The binder covers a mostly helical patch of a HigA family addiction module antidote protein from Lactobacillaceae, where an acid-rich helix leads through a short loop into another helix, with hydrophobic side chains alongside.

Target sequence: MRKIPTTKIGEVLTDEFMKPLGISEDSLATKLNIPTDKVKSILQDNLVITPDLSARLGRLFGVSRNYFLKLQEDIIRRKTTDQL

The binder is an antibody Fv, numbered sequentially along each chain.

Starting sequence: VH: EVQLVESGPALVKPTQTLTLTCSFSGFSLSTSGVQVSWIRQPPGKALEWLALIYIGRRKTYITYSSSLKTRLTISKDTSKSQVVLTMTNMDPVDTATYYCARPDPKNFSSEQAFDLWGRGTLVTVSS VL: QPVLTQPPSASGTPGQRVTISCSGSSSIIGDNPVSWYQQVPGTAPKLLIYGNNKRPSGVPDRFSGSKSATSASLAISGLQSEDEADYYCAAKKGILTQERVFGGGTKLTVL

Backbone model:
């Protein structure tokens, strides 16, 4: 069975959305209508994804409104399982 | 250090397909995060962006100039550390210096601007 | 149609401050970082400003950049004869595309 690497929200957002589309932190902040410092916190995995933020990201990137929220929940579930 | 070198024919006849190669040294295309653009400049005229290839962790992404999309194909050759551009149906108005360019991987705050440029290669399309 | 518009020429004398403008739509200039390139005739372009107002290593601080929702500006203070060159702005054509557009270029003459 292939081992699934530990995934972080900031890593997914950076490597699968922002870099392929050439989106800067400032551009993302403007489109999400939040301060750039909040974007930096999201990318560093220092901010909890709320349902509203997940919906905004989904609208922007053309994925479901729950995509990032579900990803966050899956990451939390994996950490709980690893703790036994 | 990191260098980009364009190569291809100096002279092309109208209607022929142009093939240009951007060769790299100092890094590998097998590493994710590599981005390369092609940009041209007709003599005495402005820079014109043509195409971009981004080699992501899982997928390669390609974007073309919307006005030239039907004539352009960009691809990579990882084994040769090369990016290749083809442009079909060449016309004398396509006479230009062709550049490849990319963000410098050592400058994380470049925000994907074109920090590294090749010297360019002049392609003349005979009339 | 969203095009980056620059004045075709600019001039100044040594020691003066010169600005070069780059106008475009809010969906281009407002939404995306602007970069500036210097091109000495017969050479490849050189990155001068990225991220609206940041300088790469080796670019003197007399070069500066700024922008508003529909305009970007390159300022050159303490103008020197070697600053005589063509200058181009560039940006993405929208937030969800990697497509770039260059301005038409500005020929700077140092008198």

All structures and binding effects here are computed rather than measured.

Q: Evaluate the effect on affinity of methionine in place of heavy-chain Pro105.

A: No discernible effect is predicted, so the starting design stays. Neither residue makes steady contact from this CDR-H3 position, although light-chain Leu96 gains packing against target Phe61.

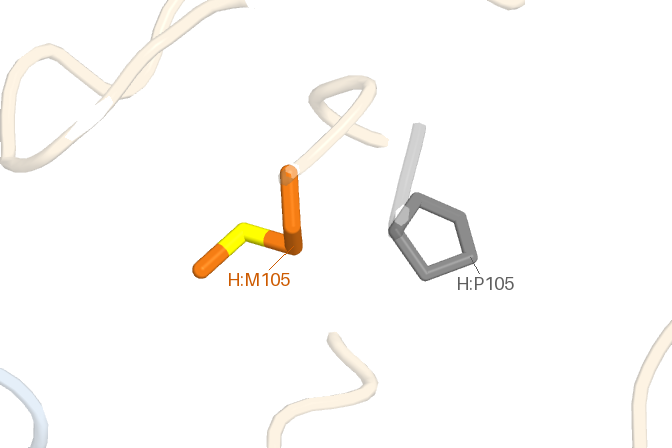
Methionine in place of heavy-chain Pro105, old side chain gray and new orange, with no target residue (otherwise blue) near enough to draw. Throughout, dashed lines are the polar contacts of just the one model drawn; some don't hold up in repeat predictions, and the text doesn't count them.

Q: Say we put tryptophan in place of heavy-chain Glu111, glutamate in place of light-chain Asp31 and arginine in place of light-chain Lys92. Gain, loss or no real change?

A: A large predicted loss. Lys92, in CDR-L3, normally hydrogen-bonds to the backbone of target Leu21 and Gly22, while Asp31, in CDR-L1, salt-bridges target Lys31. Glu111 has no steady partner. Longer side chains may fit poorly despite matching charges, but the variant cannot be placed reliably.

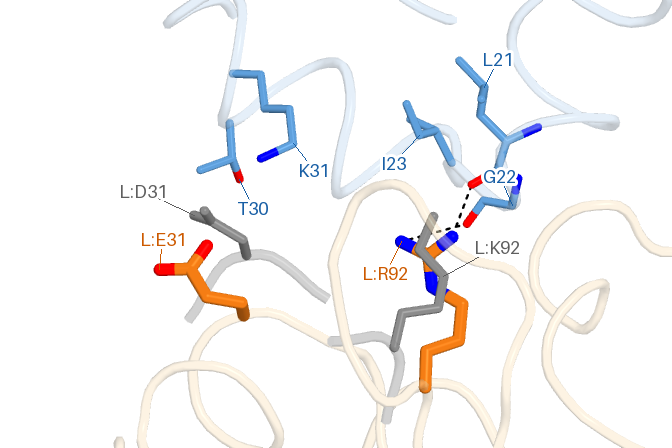
Arginine and glutamate in place of light-chain Lys92 and Asp31, with target Leu21, Gly22 and Lys31.

Q: Does lysine in place of heavy-chain Arg58, with asparagine in place of light-chain Lys92, improve binding?

A: No, predicted binding is far worse. The new contacts are uncertain. Lysine may not reproduce the salt bridge from Arg58, in CDR-H2, to target Glu16, and asparagine may fall short of the target backbone.

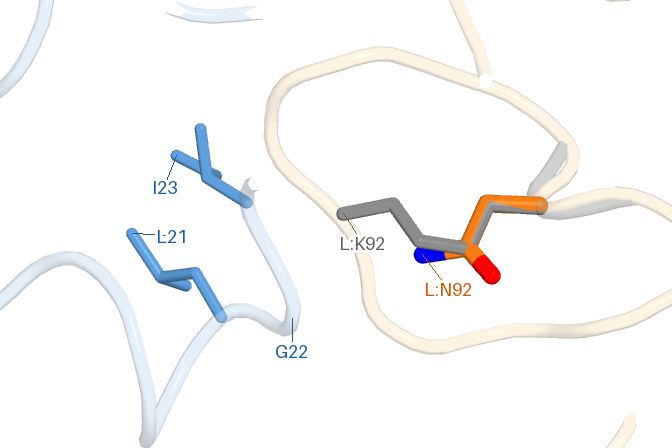
Asparagine in place of light-chain Lys92, overlaid on the earlier pose with target Leu21, Gly22 and Ile23.

Q: Describe how binding compares with the best design so far given glutamine in place of heavy-chain Arg57, alanine in place of light-chain Lys92 and asparagine in place of light-chain Thr97.

A: Modelled binding is weaker, with no dependable pose. Glutamine cannot keep Arg57's salt bridges to target Glu11 and Asp15, and alanine lacks Lys92's hydrogen-bonding amine. Either seems a likelier cause than replacing Thr97, which only grazes target Leu21.

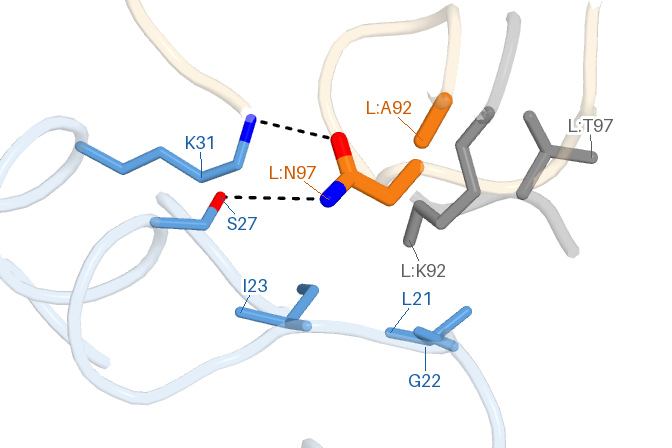
Asparagine and alanine in place of light-chain Thr97 and Lys92, with target Leu21, Gly22 and Ile23.

Q: Would you expect tyrosine in place of heavy-chain Glu111 to loosen the binder's hold?

A: No, the predicted hold is essentially unchanged, and the mutation is not kept. Unlike glutamate, the ring rests against target Lys19, and heavy-chain Gln112 gains packing on target Ser24. Added contact alone does not guarantee improvement.

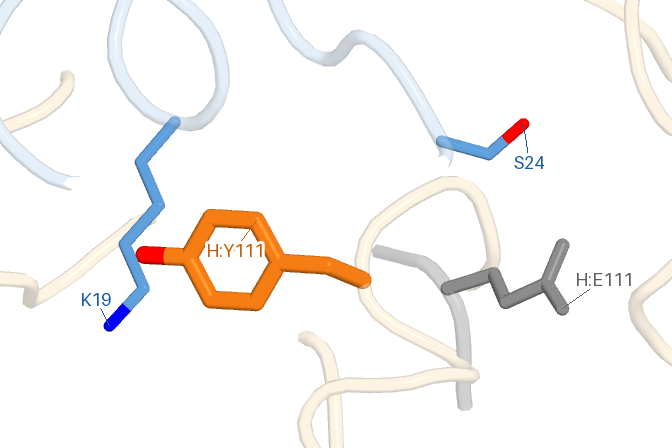
Tyrosine in place of heavy-chain Glu111, with target Lys19 and Ser24.

Q: Hypothetically, would heavy-chain arginine in place of Tyr54, serine in place of Arg57 and tryptophan in place of Tyr61 make binding worse or better?

A: Far worse, by prediction. In the starting CDR-H2, both tyrosines lie against target Pro20, and Tyr54 also meets target Lys19. Aromatic faces suit proline's ring, so disturbing them while removing Arg57's charge plausibly hurts, though no clear pose emerges.

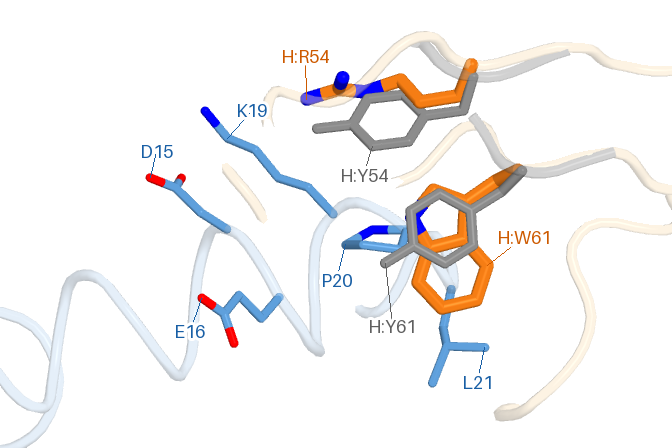
Arginine and tryptophan in place of heavy-chain Tyr54 and Tyr61, overlaid on the earlier pose with target Lys19 and Pro20.

Q: Evaluate the effect of leucine in place of heavy-chain Tyr61, glycine in place of light-chain Asp31 and phenylalanine in place of light-chain Gln98.

A: Predicted affinity falls sharply, and the pose is unresolved. Gln98, in CDR-L3, hydrogen-bonds to the backbone of target Lys19 and Pro20, which a phenyl ring cannot do. Losing Tyr61's ring and Asp31's salt bridge may also contribute.

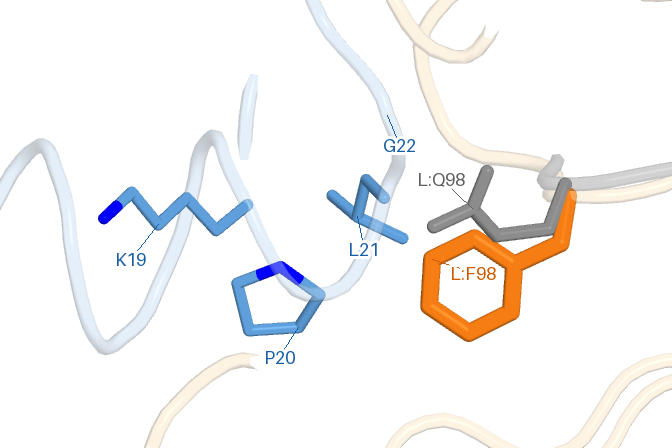
Phenylalanine in place of light-chain Gln98, overlaid on the earlier pose with target Lys19 through Gly22.

Q: Say we put arginine in place of heavy-chain Glu111 and alanine in place of light-chain Ile95. Gain, loss or no real change?

A: A large computed loss. Ile95, in CDR-L3, nestles against target Ile23, Ser27 and Lys31, a surface alanine is probably too small to cover. Without a trustworthy pose, arginine's share is unknown.

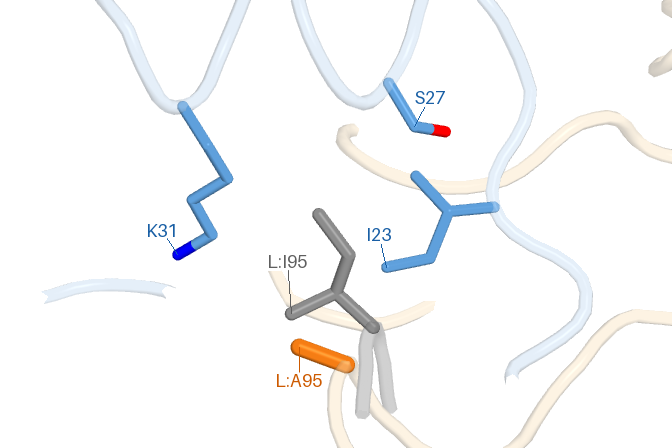
Alanine in place of light-chain Ile95, overlaid on the earlier pose with target Ile23, Ser27 and Lys31.

Q: Does binding improve with phenylalanine in place of heavy-chain Tyr61, serine in place of light-chain Asn32 and glycine in place of light-chain Leu96?

A: No, it is predicted to be much worse. Tyr61 loses only its hydroxyl, Asn32 merely brushes target Ser27, and Leu96 skims target Leu21, Ile23, Leu60 and Phe61. These contacts do not explain so large a drop, and the new ones are uncertain.

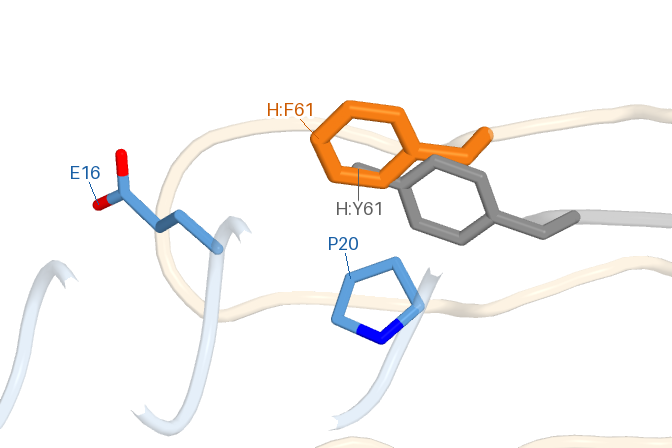
Phenylalanine in place of heavy-chain Tyr61, with target Glu16 and Pro20.

Q: Describe how binding changes with serine in place of heavy-chain Arg57, leucine in place of heavy-chain Pro105 and serine in place of light-chain Thr97.

A: It is predicted to be weaker than in the best design so far, with no settled pose. Pro105 and Thr97 offer little contact, so suspicion falls on removing Arg57's positive charge beside target Glu11 and Asp15.

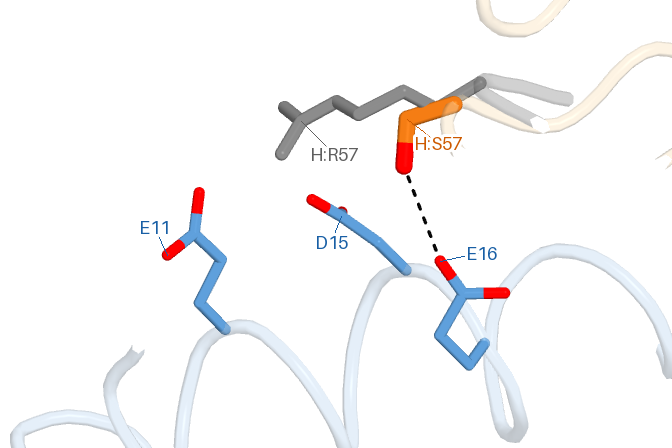
Serine in place of heavy-chain Arg57, with target Glu11, Asp15 and Glu16.

Q: Would you expect tyrosines in place of heavy-chain Phe108 and Glu111, with leucine in place of light-chain Asp31, to loosen the hold?

A: No, the predicted hold tightens, and all three mutations carry forward. Leu31 keeps the backbone hydrogen bond to target Ser27 and trades the salt bridge for packing against target Thr30, whose methyl group suits leucine. Tyr111 meets target Ser24, while Tyr108 still has no steady contact. Tyr111 alone is neutral in round 5, so the gain probably needs at least one of the others.

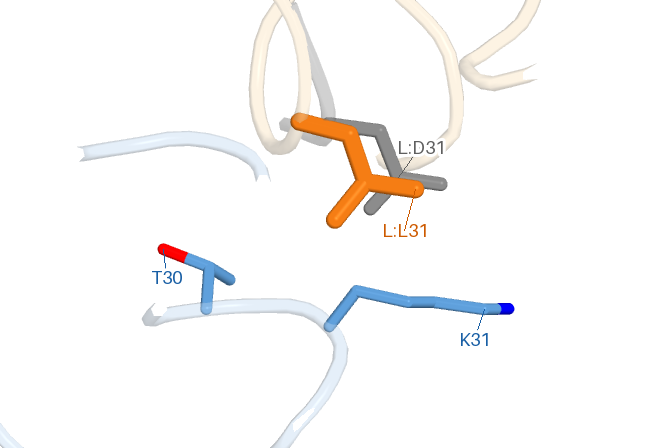
Leucine in place of light-chain Asp31, with target Thr30 and Lys31.

Q: Hypothetically, would asparagine in place of heavy-chain Gln112 make binding worse or better?

A: Better, by prediction, and this becomes the best design so far. Glutamine in this CDR-H3 position simply leans on target Gly22, whereas asparagine hydrogen-bonds to its backbone. Glycine leaves the backbone accessible, and the shorter amide apparently lines up with it better.

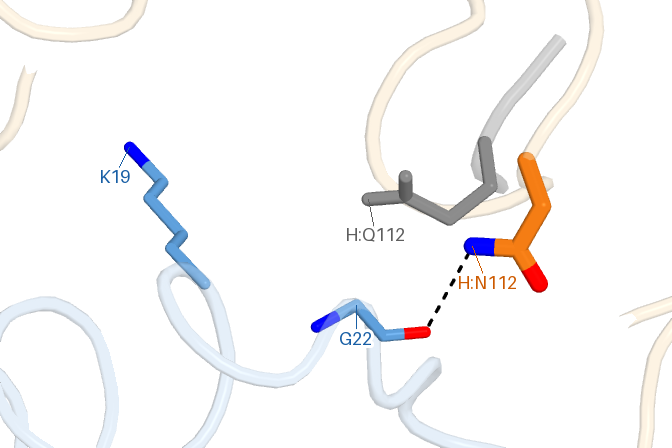
Asparagine in place of heavy-chain Gln112, with target Lys19 and Gly22.

Q: Evaluate the effect of tyrosine in place of heavy-chain Arg58 and proline in place of light-chain Thr97.

A: Computed affinity decreases greatly, leaving no reliable pose. Tyrosine cannot maintain the salt bridge to target Glu16, and proline may distort CDR-L3 next to light-chain Gln98. Either could be responsible.

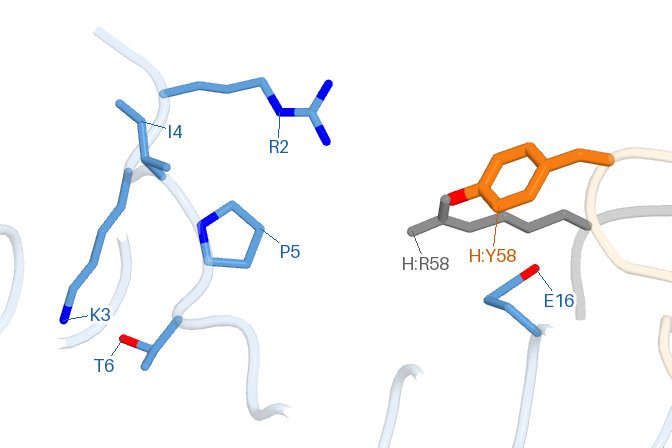
Tyrosine in place of heavy-chain Arg58, with target Arg2 through Thr6 and Glu16.

Q: Say we put methionine in place of heavy-chain Pro105 and aspartate in place of heavy-chain Ser109. Gain, loss or no real change?

A: A predicted gain, and both are kept. Neither original residue has steady contact. Met105 now lies along target Lys19, while Asp109 sits near target Asp26, normally an unfavorable pairing of charges. Heavy-chain Tyr108 gains a hydrogen bond to target Thr14 and packing against Thr14 and Met18, though heavy-chain Arg57 loses packing on target Asp15. CDR-H3 may have reseated. Since methionine alone is neutral in round 1, the gain probably depends on Asp109 or the mutations already kept.

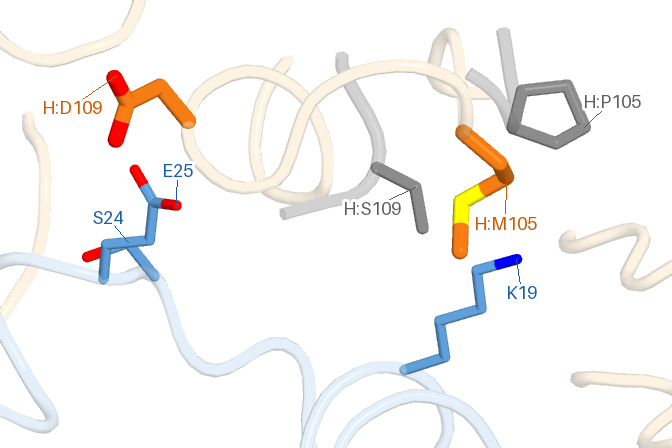
Aspartate and methionine in place of heavy-chain Ser109 and Pro105, the old binder overlaid on the new pose, with target Lys19, Ser24 and Glu25.

Q: Does binding improve with heavy-chain phenylalanine in place of Tyr108, glutamate in place of Tyr111 and glutamine in place of Asn112?

A: No, modelled binding is far worse. Phe108 loses tyrosine's hydrogen bond and its packing on target Thr14, Glu25 and Leu43. Glu111 gains a salt bridge to target Lys19 but leaves target Gly22, to which Gln112 still hydrogen-bonds. Heavy-chain Met105 and light-chain Pro33 lose their packing on target Lys19 and Ser24, respectively. The salt bridge seemingly cannot offset a poorer overall fit.

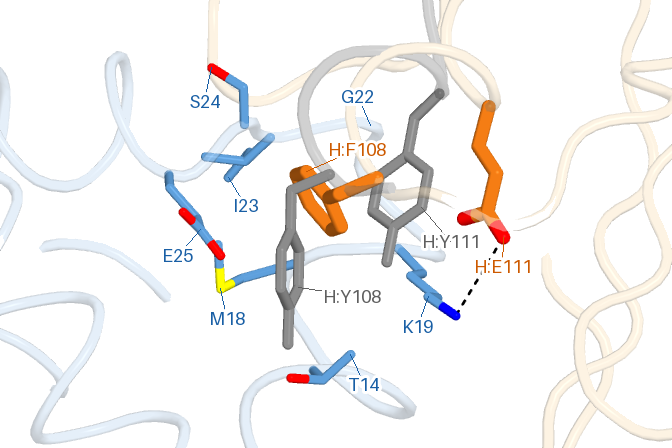
Phenylalanine and glutamate in place of heavy-chain Tyr108 and Tyr111, with target Thr14, Met18, Lys19 and Gly22.

Q: Describe how binding changes with light-chain tryptophan in place of Asn32 and glutamate in place of Leu96.

A: It is predicted to be much weaker than in the best design so far. Leu96 by now rests on target Leu60 and Phe61, a hydrophobic patch ill suited to a carboxylate. Tryptophan might also crowd target Ser27, but the pose is too uncertain to tell.

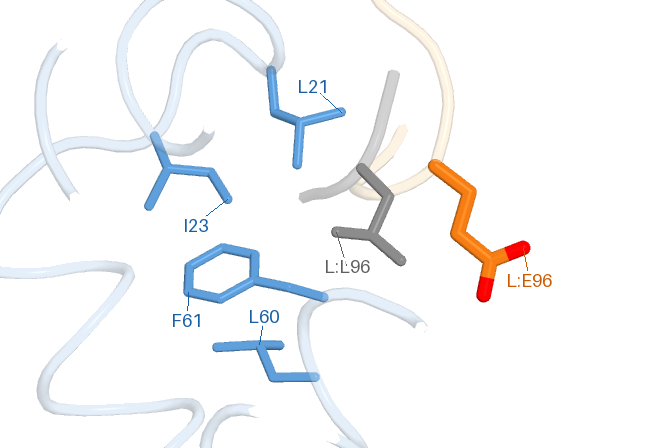
Glutamate in place of light-chain Leu96, with target Leu21, Ile23, Leu60 and Phe61.

Q: Would you expect glycine in place of heavy-chain Ser32, phenylalanine in place of heavy-chain Tyr108 and aspartate in place of light-chain Leu31 to loosen the hold?

A: Yes, the predicted hold loosens. Phe108 retains the ring's packing but lacks the hydrogen bond to target Thr14. Asp31 regains its salt bridge to target Lys31 but gives up target Thr30. Either loss could matter, while neither Ser32 nor Gly32, in CDR-H1, makes steady contact.

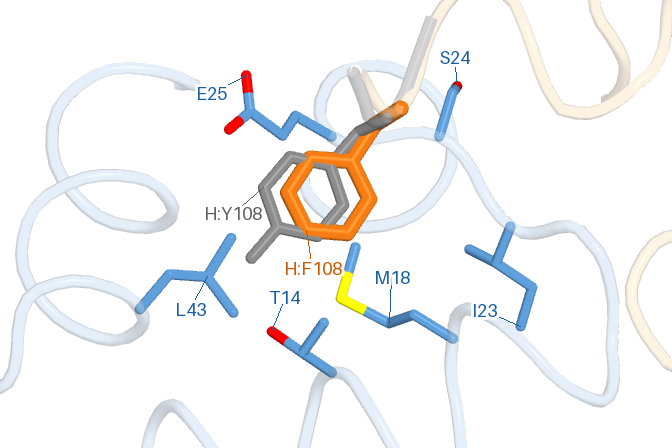
Phenylalanine in place of heavy-chain Tyr108, with target Thr14, Met18, Ser24, Glu25 and Leu43.

The best design overall comes from round 14: VH: EVQLVESGPALVKPTQTLTLTCSFSGFSLSTSGVQVSWIRQPPGKALEWLALIYIGRRKTYITYSSSLKTRLTISKDTSKSQVVLTMTNMDPVDTATYYCARPDMKNYDSYNAFDLWGRGTLVTVSS VL: QPVLTQPPSASGTPGQRVTISCSGSSSIIGLNPVSWYQQVPGTAPKLLIYGNNKRPSGVPDRFSGSKSATSASLAISGLQSEDEADYYCAAKKGILTQERVFGGGTKLTVL

It carries heavy-chain Met105, Tyr108, Asp109, Tyr111 and Asn112, plus light-chain Leu31. Its predicted binding is far better than the starting design's, with moderate confidence in the modelled interface.

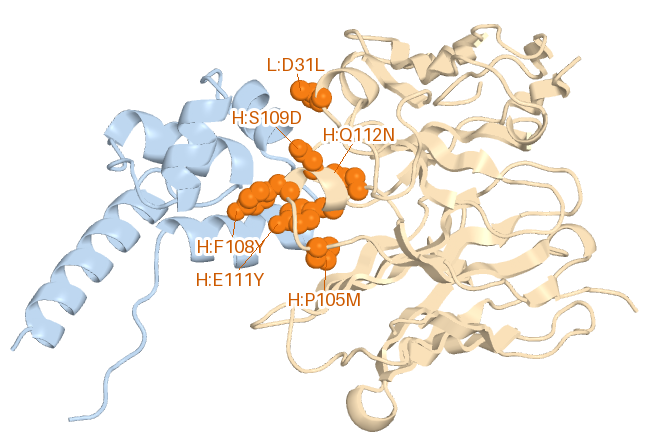
The whole final complex, target pale blue and binder pale orange, with side chains that differ from the start as orange spheres.

The predictions favor positive charge facing target Glu11, Asp15 and Glu16, supplied by heavy-chain Arg57 and Arg58, and aromatic rings against target Pro20, supplied by heavy-chain Tyr54 and Tyr61. The target backbone from Lys19 to Gly22 suits hydrogen-bond donors of matching reach: light-chain Lys92 and Gln98, and heavy-chain Asn112, the only gain traced to a single mutation.

They also favor aliphatic side chains at light-chain 31, 95 and 96, covering target Thr30, Ile23 and the Leu60–Phe61 patch. In the heavy chain, Tyr108 offers both a ring and a hydroxyl to target Thr14, while Met105 and Tyr111 cover target Lys19.

Most mutations come in groups, so individual roles remain inferences. With that caution, the predictions argue against removing the heavy-chain arginines or tyrosines above, replacing light-chain Lys92 or Gln98, shrinking light-chain Ile95 or Leu96, or putting charge on the hydrophobic patch. Nor do they favor gaining a salt bridge to target Lys19 or Lys31 at the expense of packing and hydrogen bonds.